The target is an HTH marR-type domain-containing protein from Aliarcobacter.

Target sequence: METKKISICHCTNMRQISRKITNIYDEFLKPSNLNVTQYSLLSNLKRVQPIKMNDFSKVVKLDRTTLVRNLKPLINLSLIEIKSIDKSKAQLLELSQKGIELQNEGYKYWQKAQEYIEQTINHAELEIFYTIVKKMESLEIPKERN

Starting antibody Fv, with heavy (HC) and light (LC) chains each numbered sequentially: VH: QVQLQESGPGLVKPSETLSLTCTVSGFLDLYFDYHWVRQAPGKGLEWLGVIDLLEVTDYNTPFTSRLTISVDTSKNQFSLKLSSVTAADTAVYYCARRFSTPIDHWGQGTLVTVSS VL: EIVLTQSPDFQSVTPKEKVTITCRASQSNDLSVHWYQQKPDQSPKLLIKHTSMLFSGIPSRFSGSGSGTDFTLTINSLEAEDAATYYCQQTYDEHSTFGQGTKLEIK

Here is the predicted structure of the unmutated complex.
């Protein structure tokens, strides 16, 4: 629907809001040369490193193929390293020193984006939104034919 | 509304381990992290540490050798253990929840006295 | 390792006066501060978030400002119920720091 009205389709509304919020955060993060997806990966990895690929996909809630695709640019920029466990073929993801420094710089731009959202959406509204997110996350794909 | 409730012994002997549990009504979630803060009688707030549901912790520097914070998601609880206590550890202990960057909910606090 | 230093530590105040409390960070990190009020024998409560955003249910006589290393909490017309201890806080990643507190008493 190309009108100014909010769509009656719940899926359409959520997709449109997701795109808009992503663009806002990407704009705030520009001085760090990160987009919000990249910042989120660096931030989550800093928090949980060292970690195996499969475990990290669970943390960031991405399937493995999508995660590998999103990590490649960060590895190529030397922001993320793959480290071997001693005497083992197991490989672990970890931020490089450059990655740590860039995530630290991005944190303040990310916080400004958080503050920008909170200027428009008050705390009570955010708690309601969180409740809605939890309810939607609990939905299952219907399997029964009736 | 979320509520946080501290529980545990109010009296602990010197050199023993202080152990407290915070029960969160509702649920624990990754949108939040969970803090312990204490306040000695007549003194200010002292941040002790934080835990999230991935068990990632951060502790205030003076406590790194004595403090353990843990979480039990099946019980909607997180806990504090402070070893080798002295009278200096006598305080009101608060559990708290952080949403975004500020702490938005505090427990009522529980006084723990370290005395023989 | 940010240290927050509040000033003053203690102030005796008269109702209806303007009161200003300061919070100074040991170094600038371009982050906001949060302010908490703790009345006697009560848990702290959030007063102002993100330096200047009044939390829900907090009277408009409270305001916050500042940037860099210097932040202020202002009570524009003090009421007797505002006798409390006030704390500033900063959070960087998962680590948190409180100021030492400022106690306001009514004369």
């Amino acid at each position: 629907m190309e009108t100014k009205k909010i769509s009656i389709c719940h899926c359409t509304n959520m997709r449109q809001i997701s795109r808009k919020i992503t663009n806002i955060y990407d704009e705030f993060l520009k001085p760090s040369n990160l987009n919000v997806t990249q910042y989120s990966l660096l931030s989550n990895l800093k928090r949980v490193q060292p970690i195996k690929m499969n475990d990290f996909s669970k943390v960031v809630k991405l399937d493995r193929t999508t995660l590998v695709r999103n990590l490649k640019p960060l590895i190529n920029l030397s922001l993320i390293e793959i480290k071997s466990i001693d005497k083992s073929k197991a490989q672990l993801l970890e931020l490089s020193q450059k990655g740590i420094e860039l995530q630290n710089e991005g944190y303040k731009y990310w916080q400004k984006a958080q503050e920008y959202i909170e200027q428009t959406i008050n705390h009570a509204e955010l708690e309601i939104f969180y409740t809605i997110v939890k309810k939607m996350e609990s939905l299952e794909i219907p399997k029964e034919r009736n | 509304q979320v509520q946080l409730q501290e529980s545990g012994p109010g009296l602990v002997k010197p050199s023993e381990t202080l152990s407290l549990t915070c029960t969160v009504s509702g649920f624990l979630d990754l949108y939040f992290d969970y803090h312990w803060v204490r306040q000695a009688p007549g003194k200010g707030l002292e941040w002790l540490g934080v835990i999230d549901l991935l068990e990632v912790t951060d502790y205030n520097t003076p406590f790194t050798s004595r403090l353990t914070i843990s979480v039990d998601t099946s019980k909607n609880q997180f806990s504090l253990k402070l070893s080798s206590v002295t009278a200096a550890d006598t305080a009101v202990y608060y559990c708290a929840r952080r949403f975004s960057t500020p702490i938005d909910h505090w427990g009522q606090g529980t006084l723990v006295t370290v005395s023989s | 390792e940010i240290v927050l230093t509040q000033s003053p530590d203690f102030q005796s105040v008269t109702p209806k006066e303007k009161v200003t409390i300061t919070c100074r960070a040991s170094q600038s990190n371009d982050l906001s501060v949060h302010w908490y009020q703790q009345k006697p024998d009560q848990s702290p409560k959030l007063l102002i978030k993100h330096t200047s955003m009044l939390f829900s249910g907090i009277p408009s006589r409270f305001s916050g400002s500042g940037s860099g290393t210097d932040f202020t909490l202002t009570i524009n017309s003090l009421e007797a119920e505002d006798a409390a201890t006030y704390y500033c806080q900063q959070t960087y990643d998962e680590h948190s720091t409180f100021g030492q507190g400022t106690k306001l008493e009514i004369k």

All structures and binding outcomes here are computed predictions, and none has been checked by experiment.

The first variant makes LC S32→K in the starting antibody, the initial working design. This CDR-L1 serine hydrogen-bonds to target E115. The mutation is predicted to render the binder less potent. No reliable pose emerges, so the cause is uncertain, but lysine may be too long for this spot despite its complementary charge.

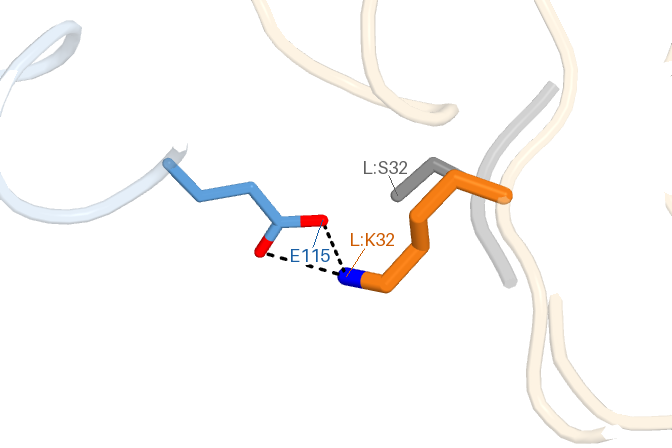
LC S32→K beside target E115, with the old side chain gray, the new one orange and target residues blue. These views use one predicted model apiece and draw its polar contacts as dashes; only those that persist from model to model count as bonds in the text.

HC V56→N replaces a CDR-H2 valine that rests against target R47. It pushes predicted binding downward. Asparagine only grazes target R47 and V48, and HC D29 loses its packing against target K134. A polar amide is probably a poor substitute for nonpolar contact here.

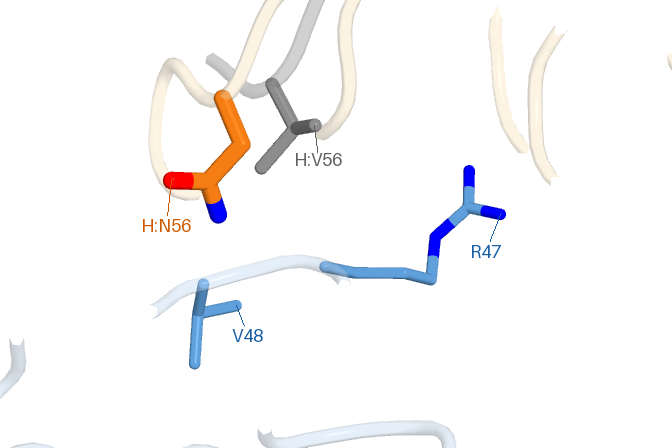
HC V56→N with target R47 and V48.

LC M53→T and LC D93→I come together. The CDR-L2 methionine lies across target E115, E118 and Q119, while the CDR-L3 aspartate has a salt bridge to target K46 and a backbone hydrogen bond to Y107. As modeled, the pair leaves binding unaffected and is not kept. Threonine makes little contact, but isoleucine retains the backbone bond and packs against target Y107, and HC T101 gains a hydrogen bond to target Q111. These gains may offset the lost packing and salt bridge.

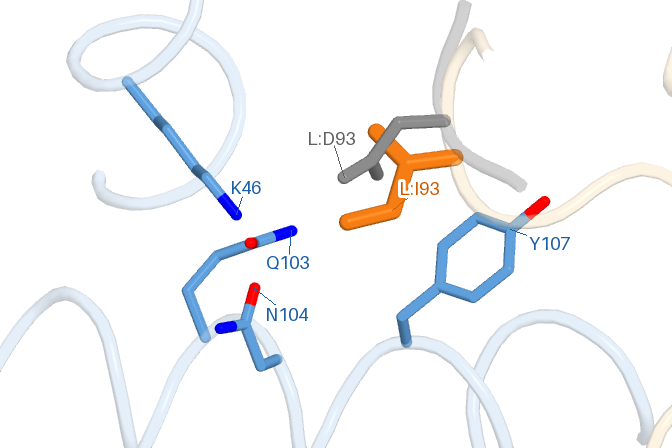
LC D93→I with target K46, Q103, N104 and Y107.

LC M53→S changes only that methionine over target E115, E118 and Q119. In a word, the prediction is worse. The complex cannot be modeled with confidence, so there are no new contacts to interpret. Serine may be too small to cover this stretch of helix; the slightly larger threonine is tolerated, but in the company of another mutation.

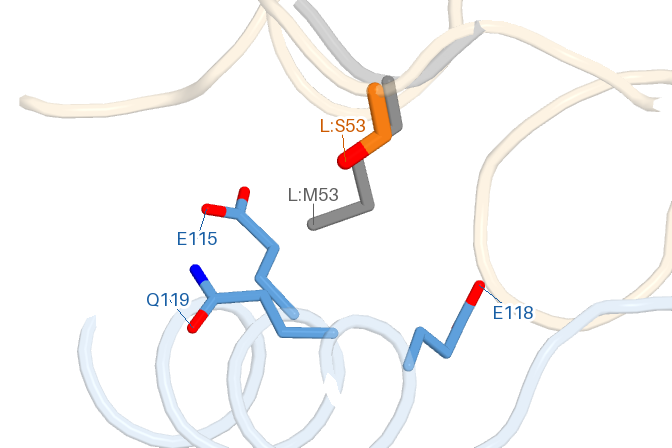
LC M53→S with target E115, E118 and Q119.

LC Y92→F and LC D93→N alter neighbors in CDR-L3. The tyrosine hydrogen-bonds to target N104 and leans on Y107, and the aspartate pairs with target K46 and has a backbone bond to Y107. The change seems to help predicted binding greatly, and both mutations enter the working design. Phenylalanine packs against target N104 and Y107, while asparagine hydrogen-bonds to Q103 and N104 and also contacts Y107. Elsewhere, LC E94 gains a salt bridge to target R47, LC K49 a hydrogen bond to target H123, and HC F99 contact with target E127. A neutral amide may suit the target's amides better than a carboxylate does, though neither mutation can be credited alone.

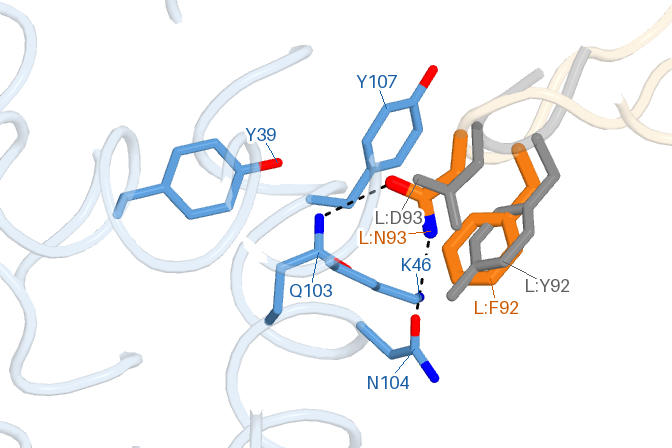
LC Y92→F and D93→N with target Y39, K46, Q103, N104 and Y107.

HC L53→D replaces a CDR-H2 leucine that has no consistent target contact. The modeled binder becomes more potent, and the mutation is carried forward. Aspartate forms a salt bridge with target R47, which HC L54 now also touches, and HC Y31 gains contacts with target K134 and E137. The likely reason is that arginine's broad, positive head can accommodate another carboxylate beside HC D52.

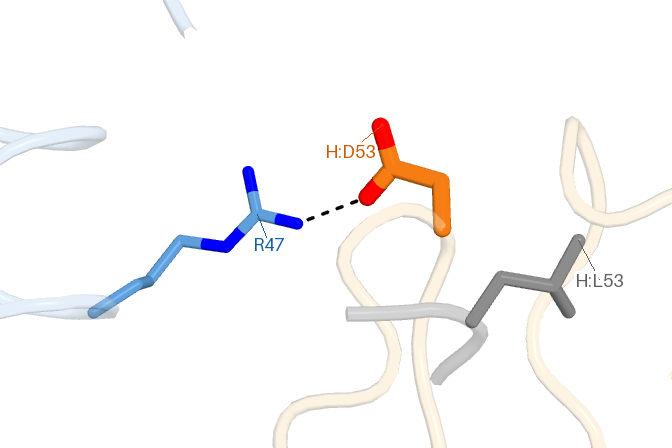
HC L53→D with target R47.

HC T101→V swaps a hydroxyl for a methyl in CDR-H3, where threonine both hydrogen-bonds to and packs against target Q111. Predicted binding basically goes nowhere, so threonine stays. Valine keeps the packing without the bond, suggesting that shape matters more here than the hydroxyl.

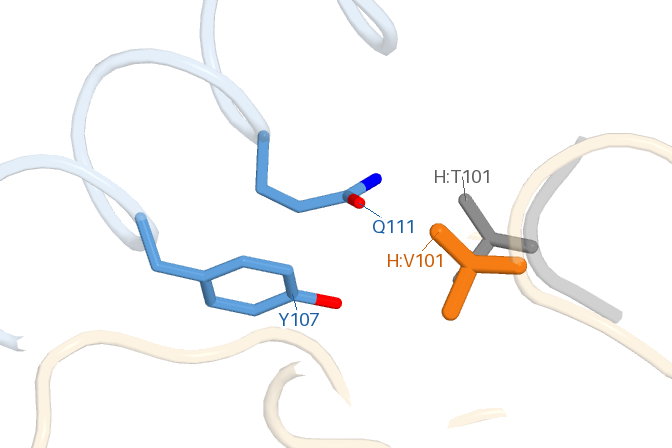
HC T101→V with target Y107 and Q111.

HC Y31→V shortens a CDR-H1 residue that lies against target Y130 and K134, with a backbone hydrogen bond to Y130 and another hydrogen bond to E137. The modeled mutation appears to leave binding unchanged and is set aside. Valine retains only the packing against target Y130, so the tyrosine's other contacts probably add little net benefit.

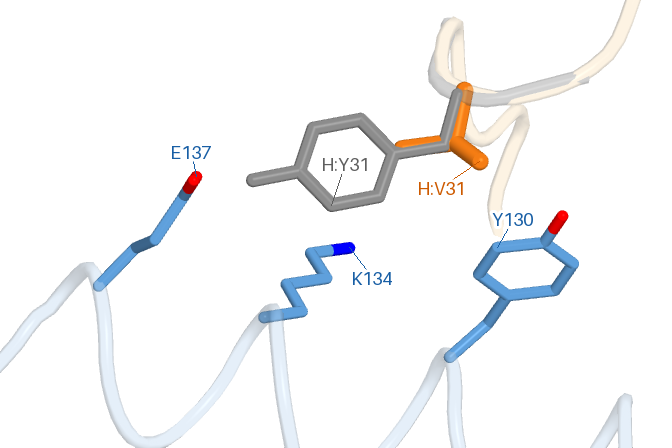
HC Y31→V with target Y130, K134 and E137.

HC P102→Y in CDR-H3 is paired with LC T91→Q in CDR-L3. The proline makes no lasting contact, and the threonine just brushes target Y107. The predicted verdict is better, and both join the working design. Tyrosine hydrogen-bonds to target E118 and packs against E118 and H123, while glutamine makes a backbone hydrogen bond to target Y107. HC S100, HC T101 and LC S32 gain contacts with target Q114, W110 and Q111, respectively, although HC Y31 loses its packing on target Y130. Filling underused positions plausibly seats the loops more closely, but the two contributions cannot be separated.

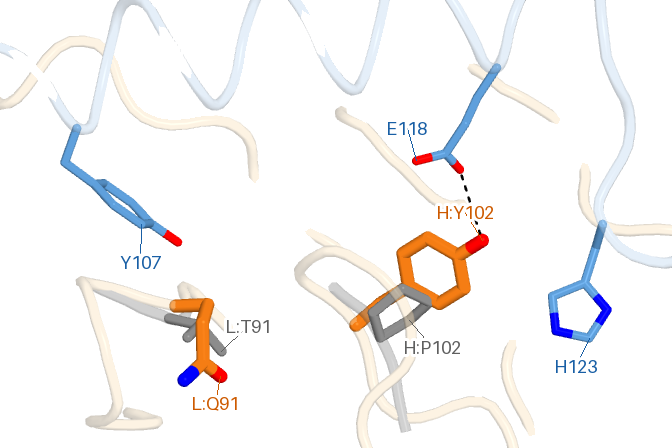
HC P102→Y and LC T91→Q with target Y107, E118 and H123.

HC Y31→H revisits the tyrosine, which now touches target K134 and E137 and hydrogen-bonds to E137. The change seems to do nothing for predicted binding, and tyrosine remains. Histidine preserves the hydrogen bond but loses the packing, again suggesting that the larger ring is dispensable.

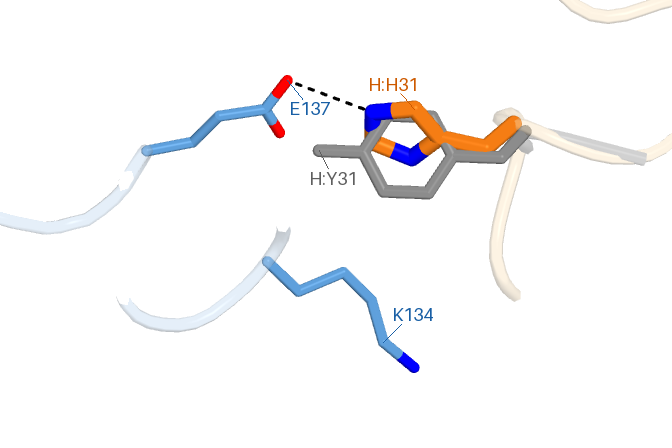
HC Y31→H with target K134 and E137.

LC F92→D and LC N93→P replace the ring lying against target N104 and Y107 and the amide bonded to target Q103 and N104. The pair is expected to make the binder less potent and is dropped. Aspartate scarcely reaches target Y107, and proline packs there without the hydrogen bonds. LC E94 gains a salt bridge to target K46, while HC Y102 loses packing against target E118. Losing both ring and amide probably outweighs the new charge pair, and proline may also strain the loop.

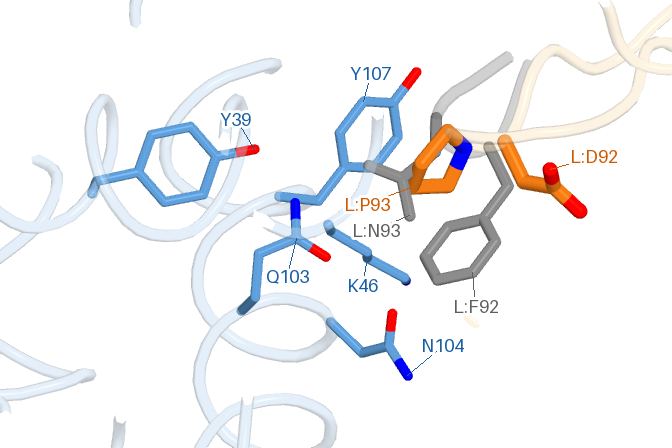
LC F92→D and N93→P with target Y39, K46, Q103, N104 and Y107.

LC L31→A and LC Q91→G trim a CDR-L1 leucine resting on target Y107 and K108, and the glutamine with a backbone bond to target Y107. Together they push computed binding downward, so neither is kept. Both replacements make only glancing contacts. The salt bridge from LC D30 to target K108 disappears, as does the packing of HC Y102 against target E118. Reduced bulk and glycine's flexibility could each loosen this patch.

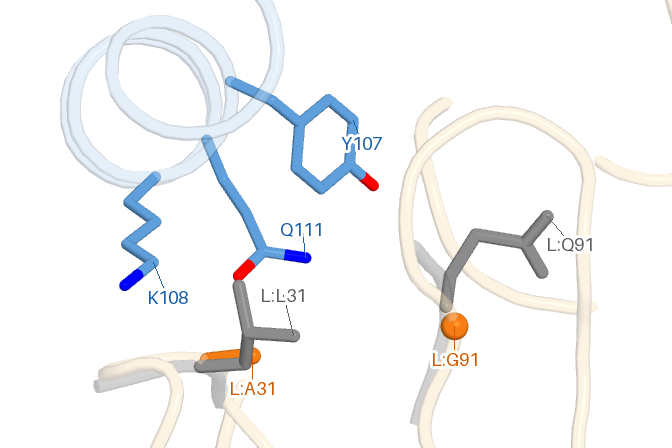
LC L31→A and Q91→G with target Y107, K108 and Q111.

HC L54→W enlarges a CDR-H2 leucine touching target R47 and V59, while LC K49→L replaces a framework lysine salt-bridged to target E118. Modeled binding appears unaffected, and the working design stands. Tryptophan lies against target K58 and V59, and LC L31 gains contact with target Q111. The new leucine hardly meets target E118, HC Y102 loses its hold on that glutamate, and LC M53 slips off target E115. Gains and losses may cancel.

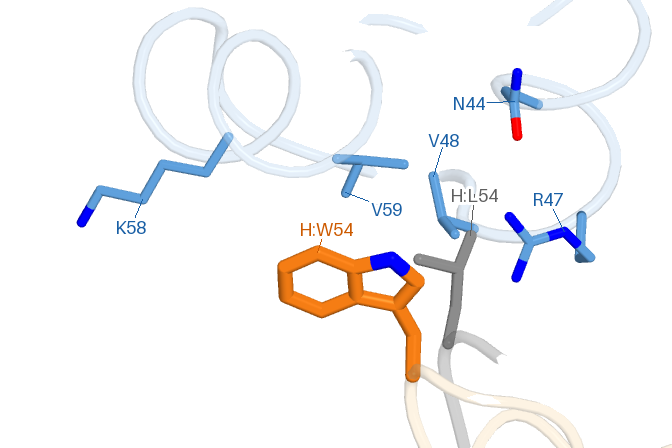
HC L54→W with target N44, R47, V48, K58 and V59.

HC F99→M replaces the CDR-H3 ring against target H123, L126 and Y130, and LC K49→S removes the lysine paired with target E118. The prediction, in a word, is neutral, and neither is adopted. Methionine covers the same residues plus target E127, to which HC H105 gains a hydrogen bond. Serine has no stable contact, and HC Y102 and LC M53 lose some packing. A flexible hydrophobe apparently can stand in for the ring, and the lysine's salt bridge looks nonessential.

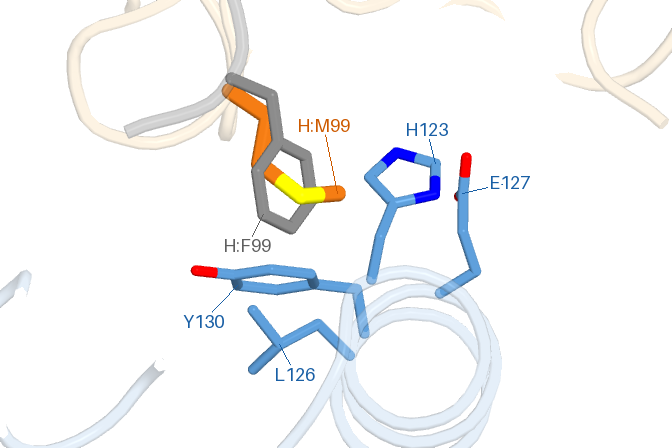
HC F99→M with target H123, L126, E127 and Y130.

LC D30→G removes a CDR-L1 aspartate that packs and forms a salt bridge with target K108, while LC H95→L changes a CDR-L3 residue with no regular contact. The pair seems to make no difference to predicted binding and is left out. Glycine merely skims target K108, Q111 and K112, and leucine remains unengaged. The salt bridge may be worth little, as is common where water competes for the charges.

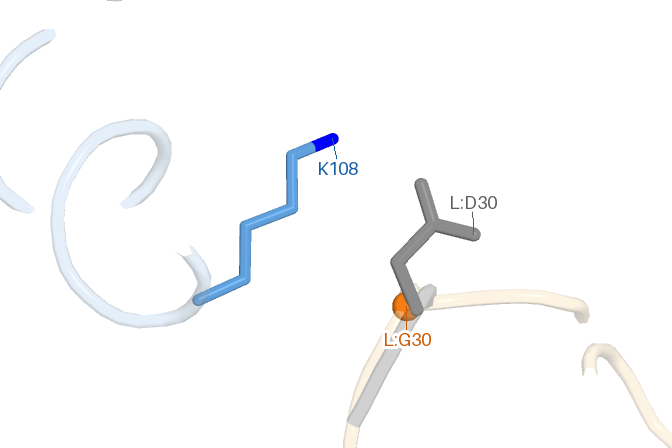
LC D30→G with target K108.

HC V56→M and HC F99→M replace the valine against target R47 and the phenylalanine against target H123, L126 and Y130. The binder is predicted to be about equally potent, so the working design is unchanged. HC M56 packs against target V48 instead, HC M99 keeps the ring's contacts and adds target E127, and HC Y102 loses packing against target H123. Unlike asparagine, methionine preserves nonpolar contact at HC 56, which may explain the tolerance.

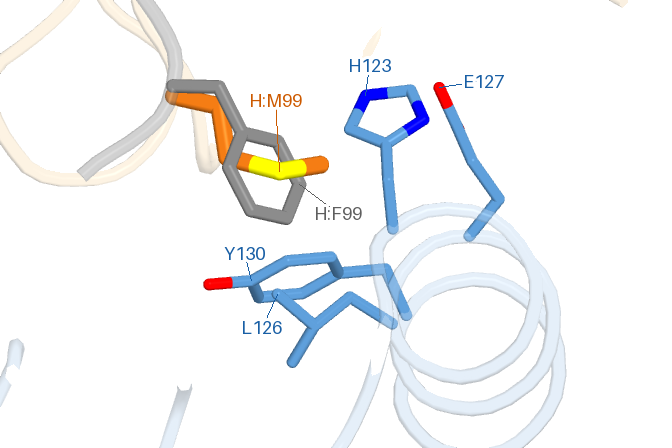
HC F99→M with target H123, L126, E127 and Y130.

The best design overall carries HC L53→D and P102→Y with LC T91→Q, Y92→F and D93→N. It is predicted to bind far better than the start, with a confidently modeled interface.

Final sequence: VH: QVQLQESGPGLVKPSETLSLTCTVSGFLDLYFDYHWVRQAPGKGLEWLGVIDDLEVTDYNTPFTSRLTISVDTSKNQFSLKLSSVTAADTAVYYCARRFSTYIDHWGQGTLVTVSS VL: EIVLTQSPDFQSVTPKEKVTITCRASQSNDLSVHWYQQKPDQSPKLLIKHTSMLFSGIPSRFSGSGSGTDFTLTINSLEAEDAATYYCQQQFNEHSTFGQGTKLEIK

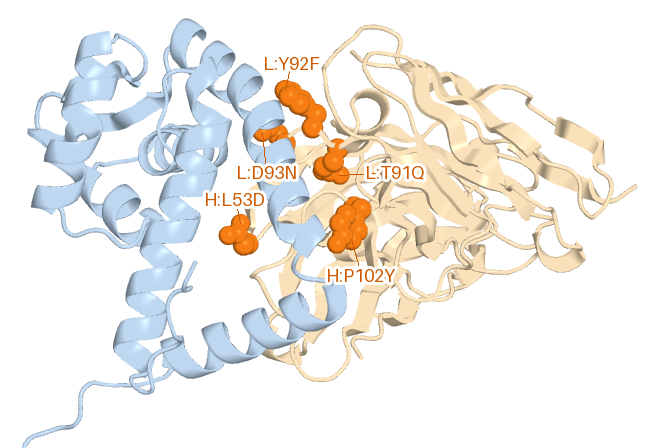
The whole final complex, with the target pale blue, the binder pale orange and side chains that differ from the start as orange spheres.

The predictions favor close coverage of the target's helical surface from Q103 to Q119. Around target Q103, N104 and Y107, they prefer an aromatic ring at LC 92 together with a neutral amide at LC 93, supported by leucine at LC 31. Glutamine at LC 91 is favored jointly with tyrosine at HC 102, which reaches target E118 and H123. Near target E115, the preferred residues are a small hydrogen-bonding serine at LC 32 and methionine at LC 53.

Target R47 is best served in these models by acidic residues at HC 52 and 53, with nonpolar contact from HC 56. The target patch of H123, L126 and Y130 accepts a sizable hydrophobe at HC 99, either phenylalanine or methionine. HC 31 and HC 101 allow some substitution, as do HC 54, LC 30 and LC 49 within the pairs tried. The predictions argue against lysine at LC 32, serine at LC 53, asparagine at HC 56, aspartate with proline at LC 92 and 93, and shrinking LC 31 and 91 together.